Designing a nanobody against a bacterial WYL domain-containing protein

The target is a bacterial WYL domain-containing protein, or possibly one domain of it. The site is a largely helical surface formed by the two ends of its chain, where nonpolar side chains lie among lysines.

Target sequence: MLKKVKDAALSKGAKVAINAYIKEYGKMLKLNLDSEKKSITMEVLLEGEKEPLAVHVERYELTKENGKHFLKIYGIHTSRAWINTVAASYLEGKSFEIPEEYAKMLKVIV

Starting nanobody: QVQLVESGGGLVQPGGSLRLSCAASGFTLSDKFTSWVRQAPGEGFEWVSSIFNLGITVDGDSAKGRFTTSRDDAKNTLYLQMSNLQPEDTGVYYCATIRNDDDDLEIESWGQGTQVTVSS

Structure prediction before any mutation:
């Protein structure tokens, strides 16, 4: 029961954090996070596309720097091979700031 | 001194609606991570939804599209608006405060529960 609460809360925070960086390129349709495996699955509808892009993140990390909280992602794979190279170069190891209201409320940042 | 009291349960037909209330005393709801959980007869507890201290809500699978959690800070009361109820929604509904302790979530306080029965 409580793992589902944690995963859903982290998923919502992660969705907001990542969506802030991708909003000009597309729309996040779904994000599911597994806090035990430290993995993320996403569906992103890229601007001008009809089919969602499936995205899998093999590992995420939650970090704290200067009082702010961040999500880092690693091992990015997508359902479209040409996008994998772009996504890996752009997003691999990138820090996504988690909005303060989510970090404060969830106490999820490490 | 912390107390949570659920109310608003009852008997309803399939497809019906109910609004549950959870009156809190001894603390301010807007300072807490608060959840609705339910227990069907003979089953374990199921997470329904949560509301965070700034009003952000997160829903479990059973609540998606049908239930809405809200909070009235002036009344220090949590609400669960349930619609399109089905027999599988039958159970005792509790509100609970949740504490995040070192990467682990724990239930801090429970109410006594309110019975919801969905039957023809």
């Amino acid at each position: 029961m409580l793992k589902k609460v944690k995963d859903a809360a982290l998923s919502k925070g992660a969705k907001v954090a990542i969506n802030a960086y991708i909003k000009e390129y597309g729309k996040m349709l779904k994000l599911n996070l597994d806090s035990e495996k430290k993995s993320i699955t996403m569906e992103v509808l890229l601007e001008g596309e009809k089919e969602p892009l499936a995205v899998h993140v093999e590992r995420y990390e939650l970090t704290k720097e200067n009082g702010k909280h961040f999500l880092k992602i690693y091992g990015i794979h997508t359902s479209r091979a040409w996008i994998n190279t772009v996504a890996a170069s752009y997003l691999e190891g990138k820090s996504f700031e988690i909005p303060e209201e989510y970090a404060k409320m969830l106490k999820v940042i490490v | 001194q912390v107390q949570l009291v659920e109310s608003g349960g009852g008997l309803v037909q399939p497809g019906g609606s109910l609004r549950l209330s959870c009156a809190a005393s001894g603390f301010t709801l807007s300072d807490k991570f608060t959840s609705w959980v339910r227990q069907a007869p003979g089953e374990g507890f199921e997470w329904v939804s949560s509301i965070f201290n700034l009003g952000i809500t997160v829903d479990g699978d059973s609540a998606k599209g049908r239930f809405t959690t809200s909070r009235d800070d002036a009344k220090n009361t949590l609400y669960l608006q349930m619609s399109n109820l089905q027999p599988e929604d039958t159970g005792v509904y509790y509100c609970a405060t949740i504490r995040n302790d070192d990467d682990d979530l724990e239930i801090e306080s429970w109410g006594q529960g309110t019975q919801v029965t969905v039957s023809s």

Residues are numbered sequentially along each chain, not by an antibody scheme. All structures and outcomes here come from comparing predicted complexes, and none is measured.

At the start, the binder's framework residues V37, F45 and W47 gather around the target's M1. In CDR2, F52, I56 and V58 cover a patch including the target's A8, A9 and M105, while L105 and I107 of CDR3 rest against the target's L2. Each candidate is compared with the parent sequence, the best design so far.

1. What does N100V do in CDR3, where the asparagine only grazes the target's V108? Computed binding goes down, and the parent sequence stays. The candidate has no reliable pose, so the cause is uncertain, but valine removes a side chain able to donate hydrogen bonds.

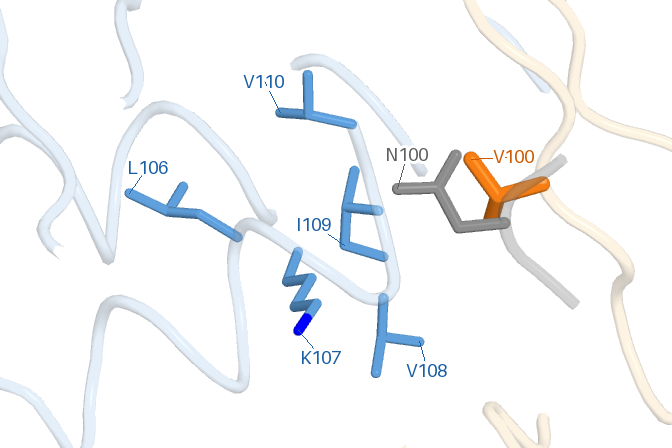
N100V beside target residues K107 to V110, with the old side chain gray, the new one orange and the target blue. In every panel, a dashed line is a polar contact in that particular model; a bond that most other predictions lack is treated as absent in the text.

2. What follows from V58Y+I98F, when V58 sits against the target's A8, A9 and K12, and I98 in CDR3 brushes its L2? The calculation disfavors the pair, which is dropped. The binder cannot be placed with confidence. Either aromatic ring may be too bulky for its position.

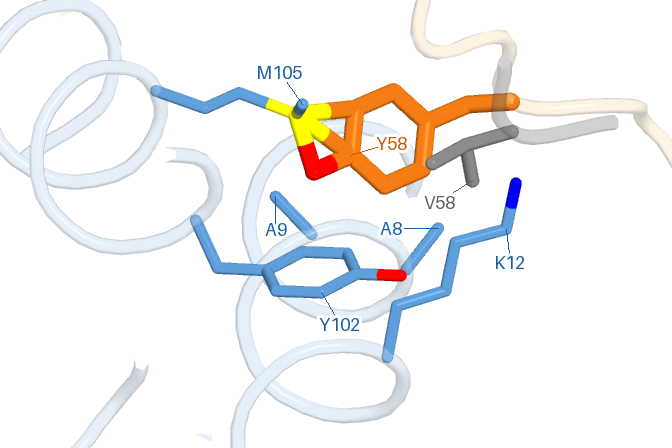
V58Y near the target's A8, A9, K12 and M105.

3. Does E106I matter, given that this CDR3 glutamate hardly reaches the target's L2? The candidate ranks higher and becomes the parent sequence. Isoleucine is just as peripheral, while the binder's D103 loses its backbone hydrogen bond to the target's K6 and I107 loosens from L2. These contacts do not explain the gain.

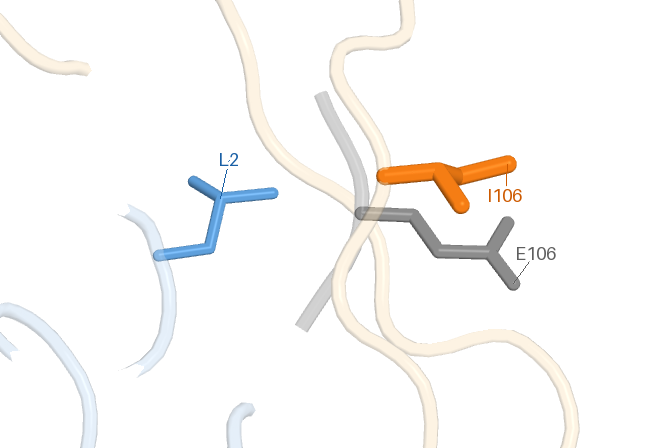
E106I beside the target's L2.

4. How does D103T+L105I fare in CDR3? D103 skims the target's K6 and V110, and L105 lies against its L2 and I109. Computed binding goes down sharply, so neither mutation is kept. No dependable pose emerges. Isoleucine branches nearer the backbone than leucine and may fit less well, though the lost aspartate could also matter.

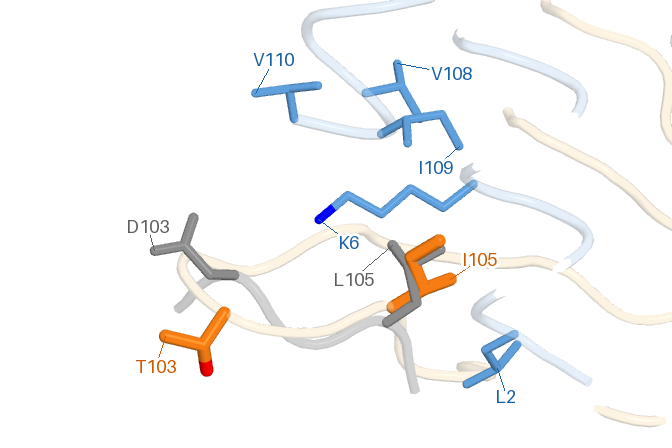
D103T+L105I with the target's L2, K6, I109 and V110.

5. What about L54G+L105I, which changes the same leucine along with the CDR2 leucine touching the target's E101 and K104? This candidate ranks lower and is set aside, its placement uncertain. Sharing L105I with the previous candidate casts suspicion on that mutation, but glycine also removes a packing side chain.

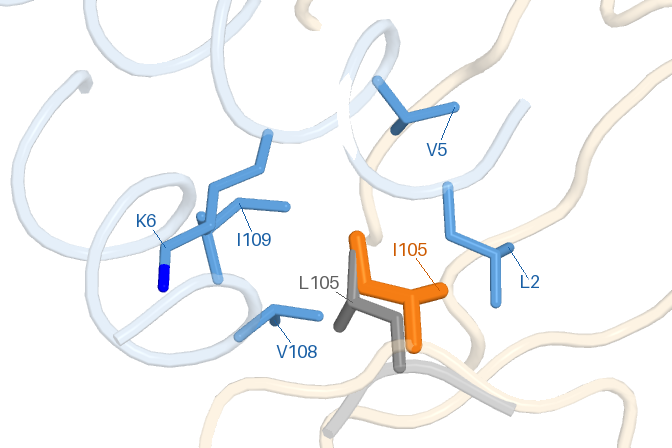
L105I among the target's L2, V5, K6 and I109.

6. And L54I+L105Y, again replacing the leucines that meet the target's E101 and K104 and its L2 and I109? The pair is disfavored by the calculation, and the parent sequence stands. With no trustworthy pose, one can only suggest that a large ring with a hydroxyl suits the nonpolar spot at binder position 105 poorly.

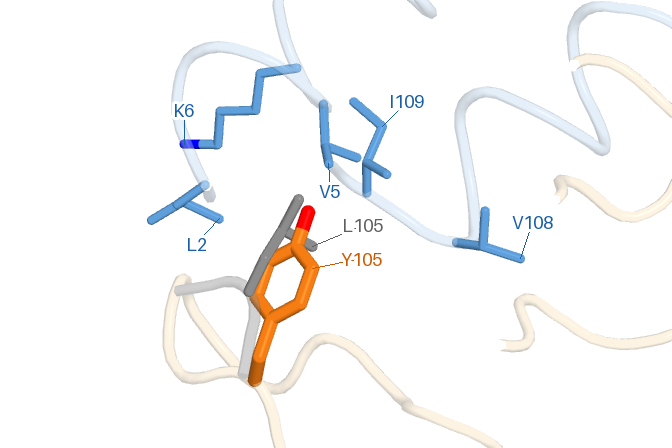
L105Y among the target's L2, V5, K6 and I109.

7. What happens with L105Y+I107M, where L105 contacts the target's L2 and I109, and I107 lightly touches its M1 and L2? The candidate ranks far lower and is discarded. Again the complex is unresolved. Losses with different partner mutations now point toward a preference for the binder's L105, although no candidate isolates it.

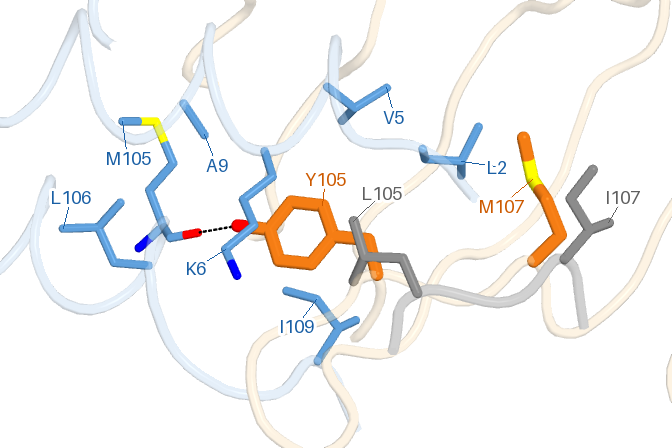
L105Y+I107M near the target's L2, V5, K6 and I109.

8. Where does V58Y+I98P lead, with V58 covering the target's A8 and A9, and I98 at the fringe of its L2? Computed binding goes down steeply, and both mutations are dropped. The model finds no convincing arrangement. Tyrosine could crowd the helix, while proline could distort the base of CDR3.

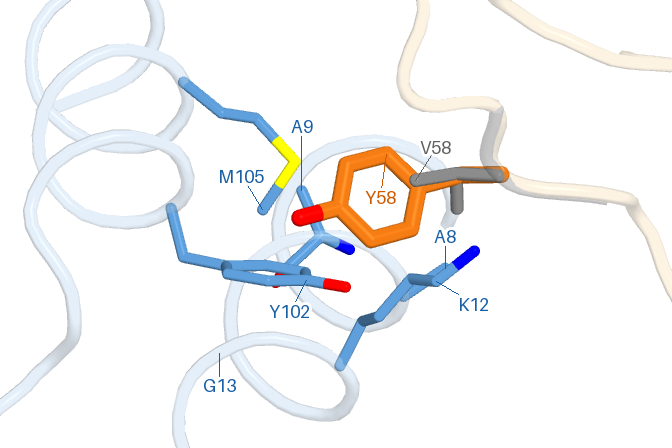
V58Y laid onto the earlier design's pose, near the target's A8, A9, K12 and G13.

9. What comes of L54Y+V58I, when L54 meets the target's E101 and K104, and V58 its A8 and A9? The ranking is about level, so the parent sequence remains. Y54 retains the leucine's contacts and hydrogen-bonds to K104, and I58 extends to the target's K12. The binder's I56, however, leaves the target's M105, so gains and losses may cancel.

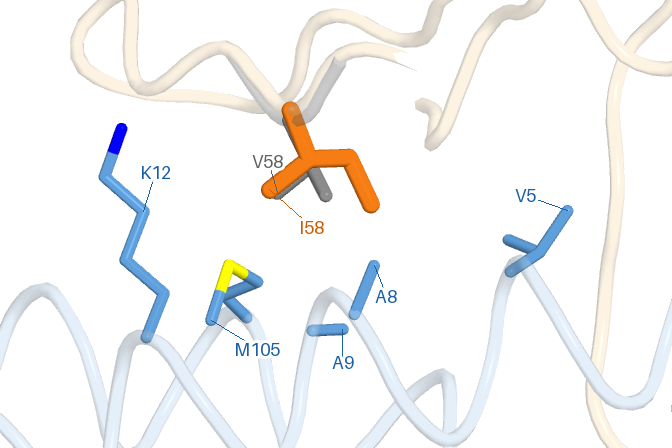
V58I against the target's A8, A9 and K12.

10. How does the calculation treat L54E+N100K? L54 rests on the target's E101 and K104. In the current parent sequence, N100 touches the target's I109 and hydrogen-bonds to the backbone of V108, I109 and V110. The pair is favored, and both mutations carry forward. E54 makes no stable contact, whereas K100 lies along I109 and V110, bonds to the V110 backbone and pairs its own backbone with that of V108. Lysine's long stem and polar tip plausibly suit this chain end, but neighboring contacts also shift, and neither mutation is tested alone.

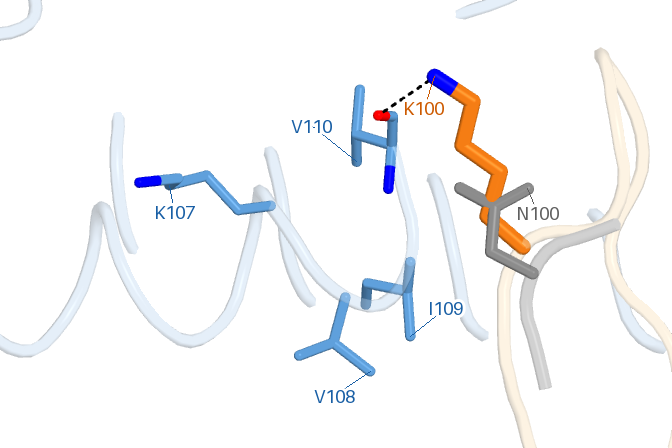
N100K alongside the target's V108, I109 and V110.

11. What is the effect of F52E+N53S in CDR2, where F52 spans the target's K104, M105 and V108, and N53 just reaches K104? Computed binding goes down a long way, and the candidate is dropped. E52 retains only M105, S53 stays marginal, and the binder's F33 and I56 also come away from the target's M105. A new salt bridge from the binder's E54 to K104 does not compensate. Putting a charge in place of a ring on a nonpolar patch is the likely cost.

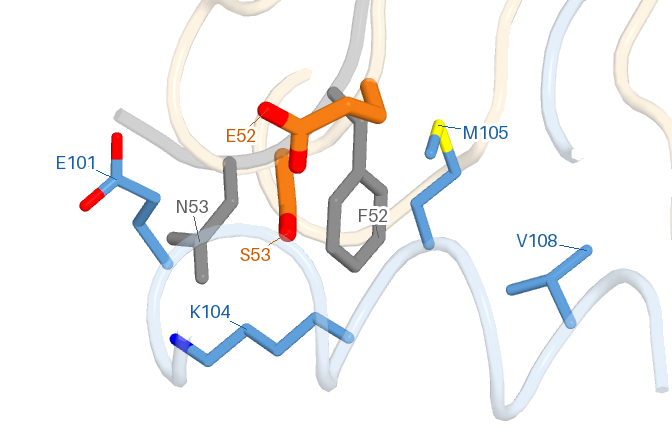
F52E+N53S facing the target's K104, M105 and V108.

12. Does D103E change anything, with the aspartate only brushing the target's K6? Computed binding is essentially unchanged, and the parent sequence is retained. Glutamate grazes K6 in the same way, so lengthening the acid appears to add nothing at this edge.

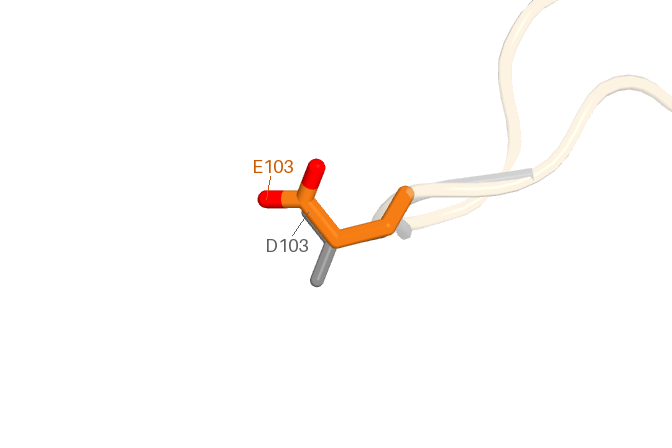
D103E, with no target residue close enough to be drawn.

13. What should one expect of F33L+K100L? F33 in CDR1 contacts the target's V5, M105 and I109, while K100 packs and hydrogen-bonds along its V108 to V110. The candidate is strongly disfavored and goes no further. No reliable pose is found. Like valine earlier, leucine at binder position 100 offers no side-chain hydrogen bond, a possible cause, though F33L is not separated from it.

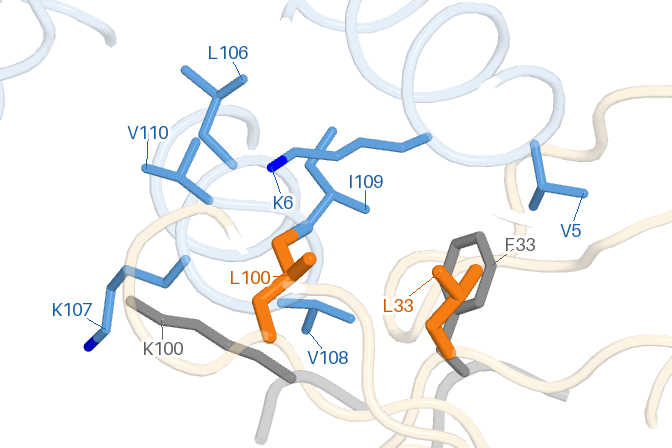
F33L+K100L with the target's V5 and K107 to V110.

14. How does E54V+I107W compare, given that E54 has no lasting contact and I107 scarcely meets the target's M1 and L2? Computed binding goes up, making this the parent sequence. V54 settles against the target's K104 and M105, and W107 now packs against M1 and L2. The binder's F52 also gains the target's A9 and I109 while leaving K104. Added nonpolar contact at either mutated position could account for the gain.

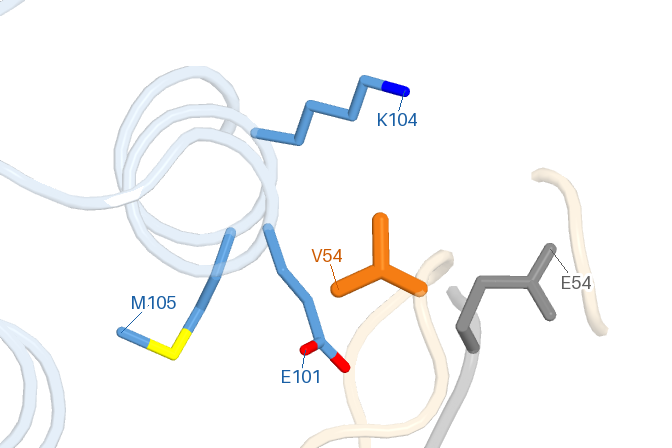
E54V near the target's E101, K104 and M105, with the old binder laid onto the new pose.

15. What does N53P+D104T bring? N53 lies at the margin of the target's K104 and V108, and D104 in CDR3 has no consistent partner. The candidate ranks higher, and both mutations are adopted. P53 sits against V108, while T104 still makes no steady contact. Proline may supply nonpolar surface and stiffen CDR2, though removing the aspartate could help indirectly.

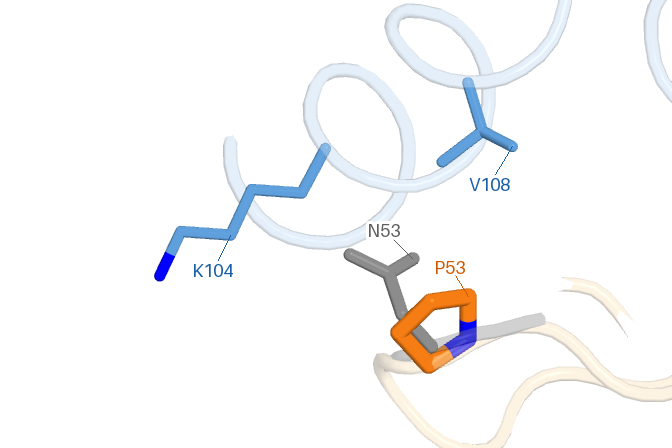
N53P beside the target's K104 and V108.

16. What of V58R+I98V, with V58 against the target's A8, A9 and K12, and I98 now resting on its L2? The calculation disfavors it heavily, leaving the parent sequence in place. The pose is unreliable. Arginine would bring bulk and positive charge close to K12, and valine would shorten the reach toward L2, so either could be responsible.

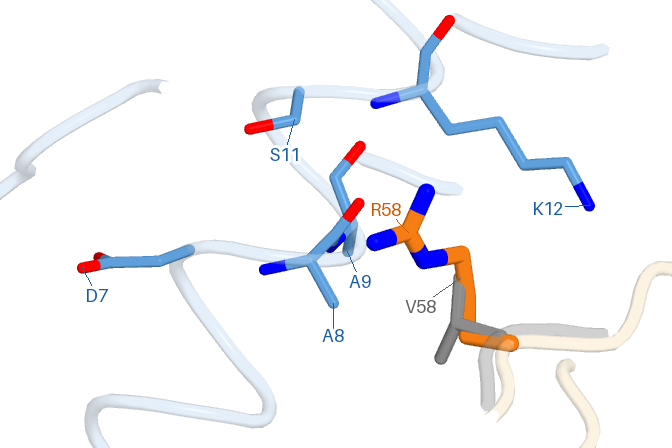
V58R laid onto the earlier design's pose, near the target's A8, A9 and K12.

17. How does P53L+L105F turn out, replacing the proline on the target's V108 and the leucine on its L2 and I109? It ranks much lower and is not kept. F105 reaches further, adding the target's K6 and V108, but L53 hardly meets V108. The binder's F33, F52 and V54 lose the target's I109, V108 and M105, respectively. A wider footprint at one position seems to come at the expense of packing elsewhere.

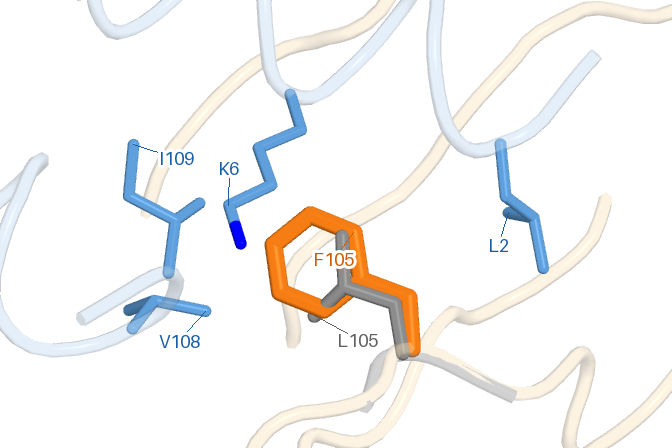
L105F among the target's L2, K6, V108 and I109.

18. What results from F33L+I106Y, when F33 covers the target's V5, V108 and I109, and I106 only skims its L2? Computed binding goes up, and the candidate becomes the parent sequence. L33 keeps only V108 and Y106 remains peripheral, while the binder's I98 gains the target's V5 and I56 leaves its K12. The contacts give no clear reason for the gain. Still, leucine is evidently tolerated at position 33 here, which makes K100L the likelier problem in candidate 13.

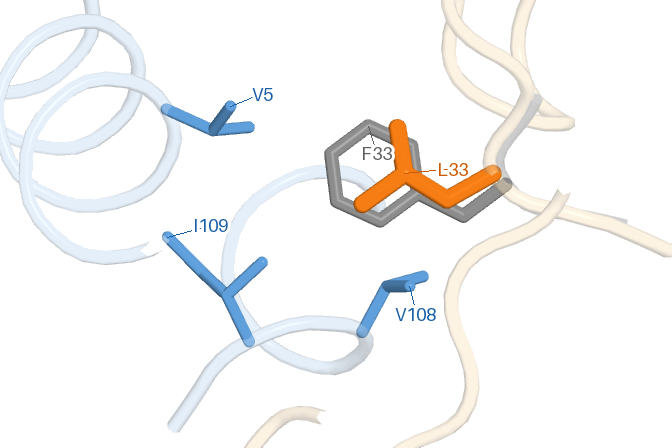
F33L near the target's V5, V108 and I109.

This last candidate is the best overall. It ranks far above the start and has a confidently predicted interface, carrying F33L+N53P+L54V+N100K+D104T+E106Y+I107W relative to the starting sequence.

Final nanobody: QVQLVESGGGLVQPGGSLRLSCAASGFTLSDKLTSWVRQAPGEGFEWVSSIFPVGITVDGDSAKGRFTTSRDDAKNTLYLQMSNLQPEDTGVYYCATIRKDDDTLYWESWGQGTQVTVSS

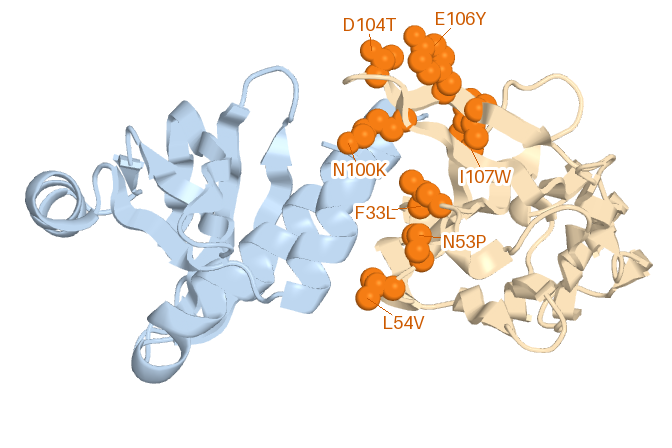
The whole final complex, with the target pale blue, the binder pale orange and side chains that differ from the start as orange spheres.

So what does this target want? The predictions favor broad nonpolar coverage of its terminal helices. The binder's V37, F45, W47 and W107 surround the target's M1, and I98, L105 and W107 cover its L2. In CDR2, aromatic F52 spans the target's A9, M105, V108 and I109, supported by compact P53, V54 and I56. A small aliphatic side chain at binder position 58, valine or perhaps isoleucine, suits the target's A8 and A9.

The favored polar contacts are the binder's T57, with a backbone hydrogen bond to the target's K12, and a donor at position 100, where lysine finally bonds to the backbone of the target's K107 and V110. Binder positions 103, 104 and 106 make little direct contact, although changing 106 can still move the ranking.

The predictions argue against a purely nonpolar side chain at binder position 100, an acid at 52, tyrosine or arginine at 58, and replacing L105 or I98. Apart from N100V, these warnings rest on paired mutations, so they apply most firmly to the combinations tried.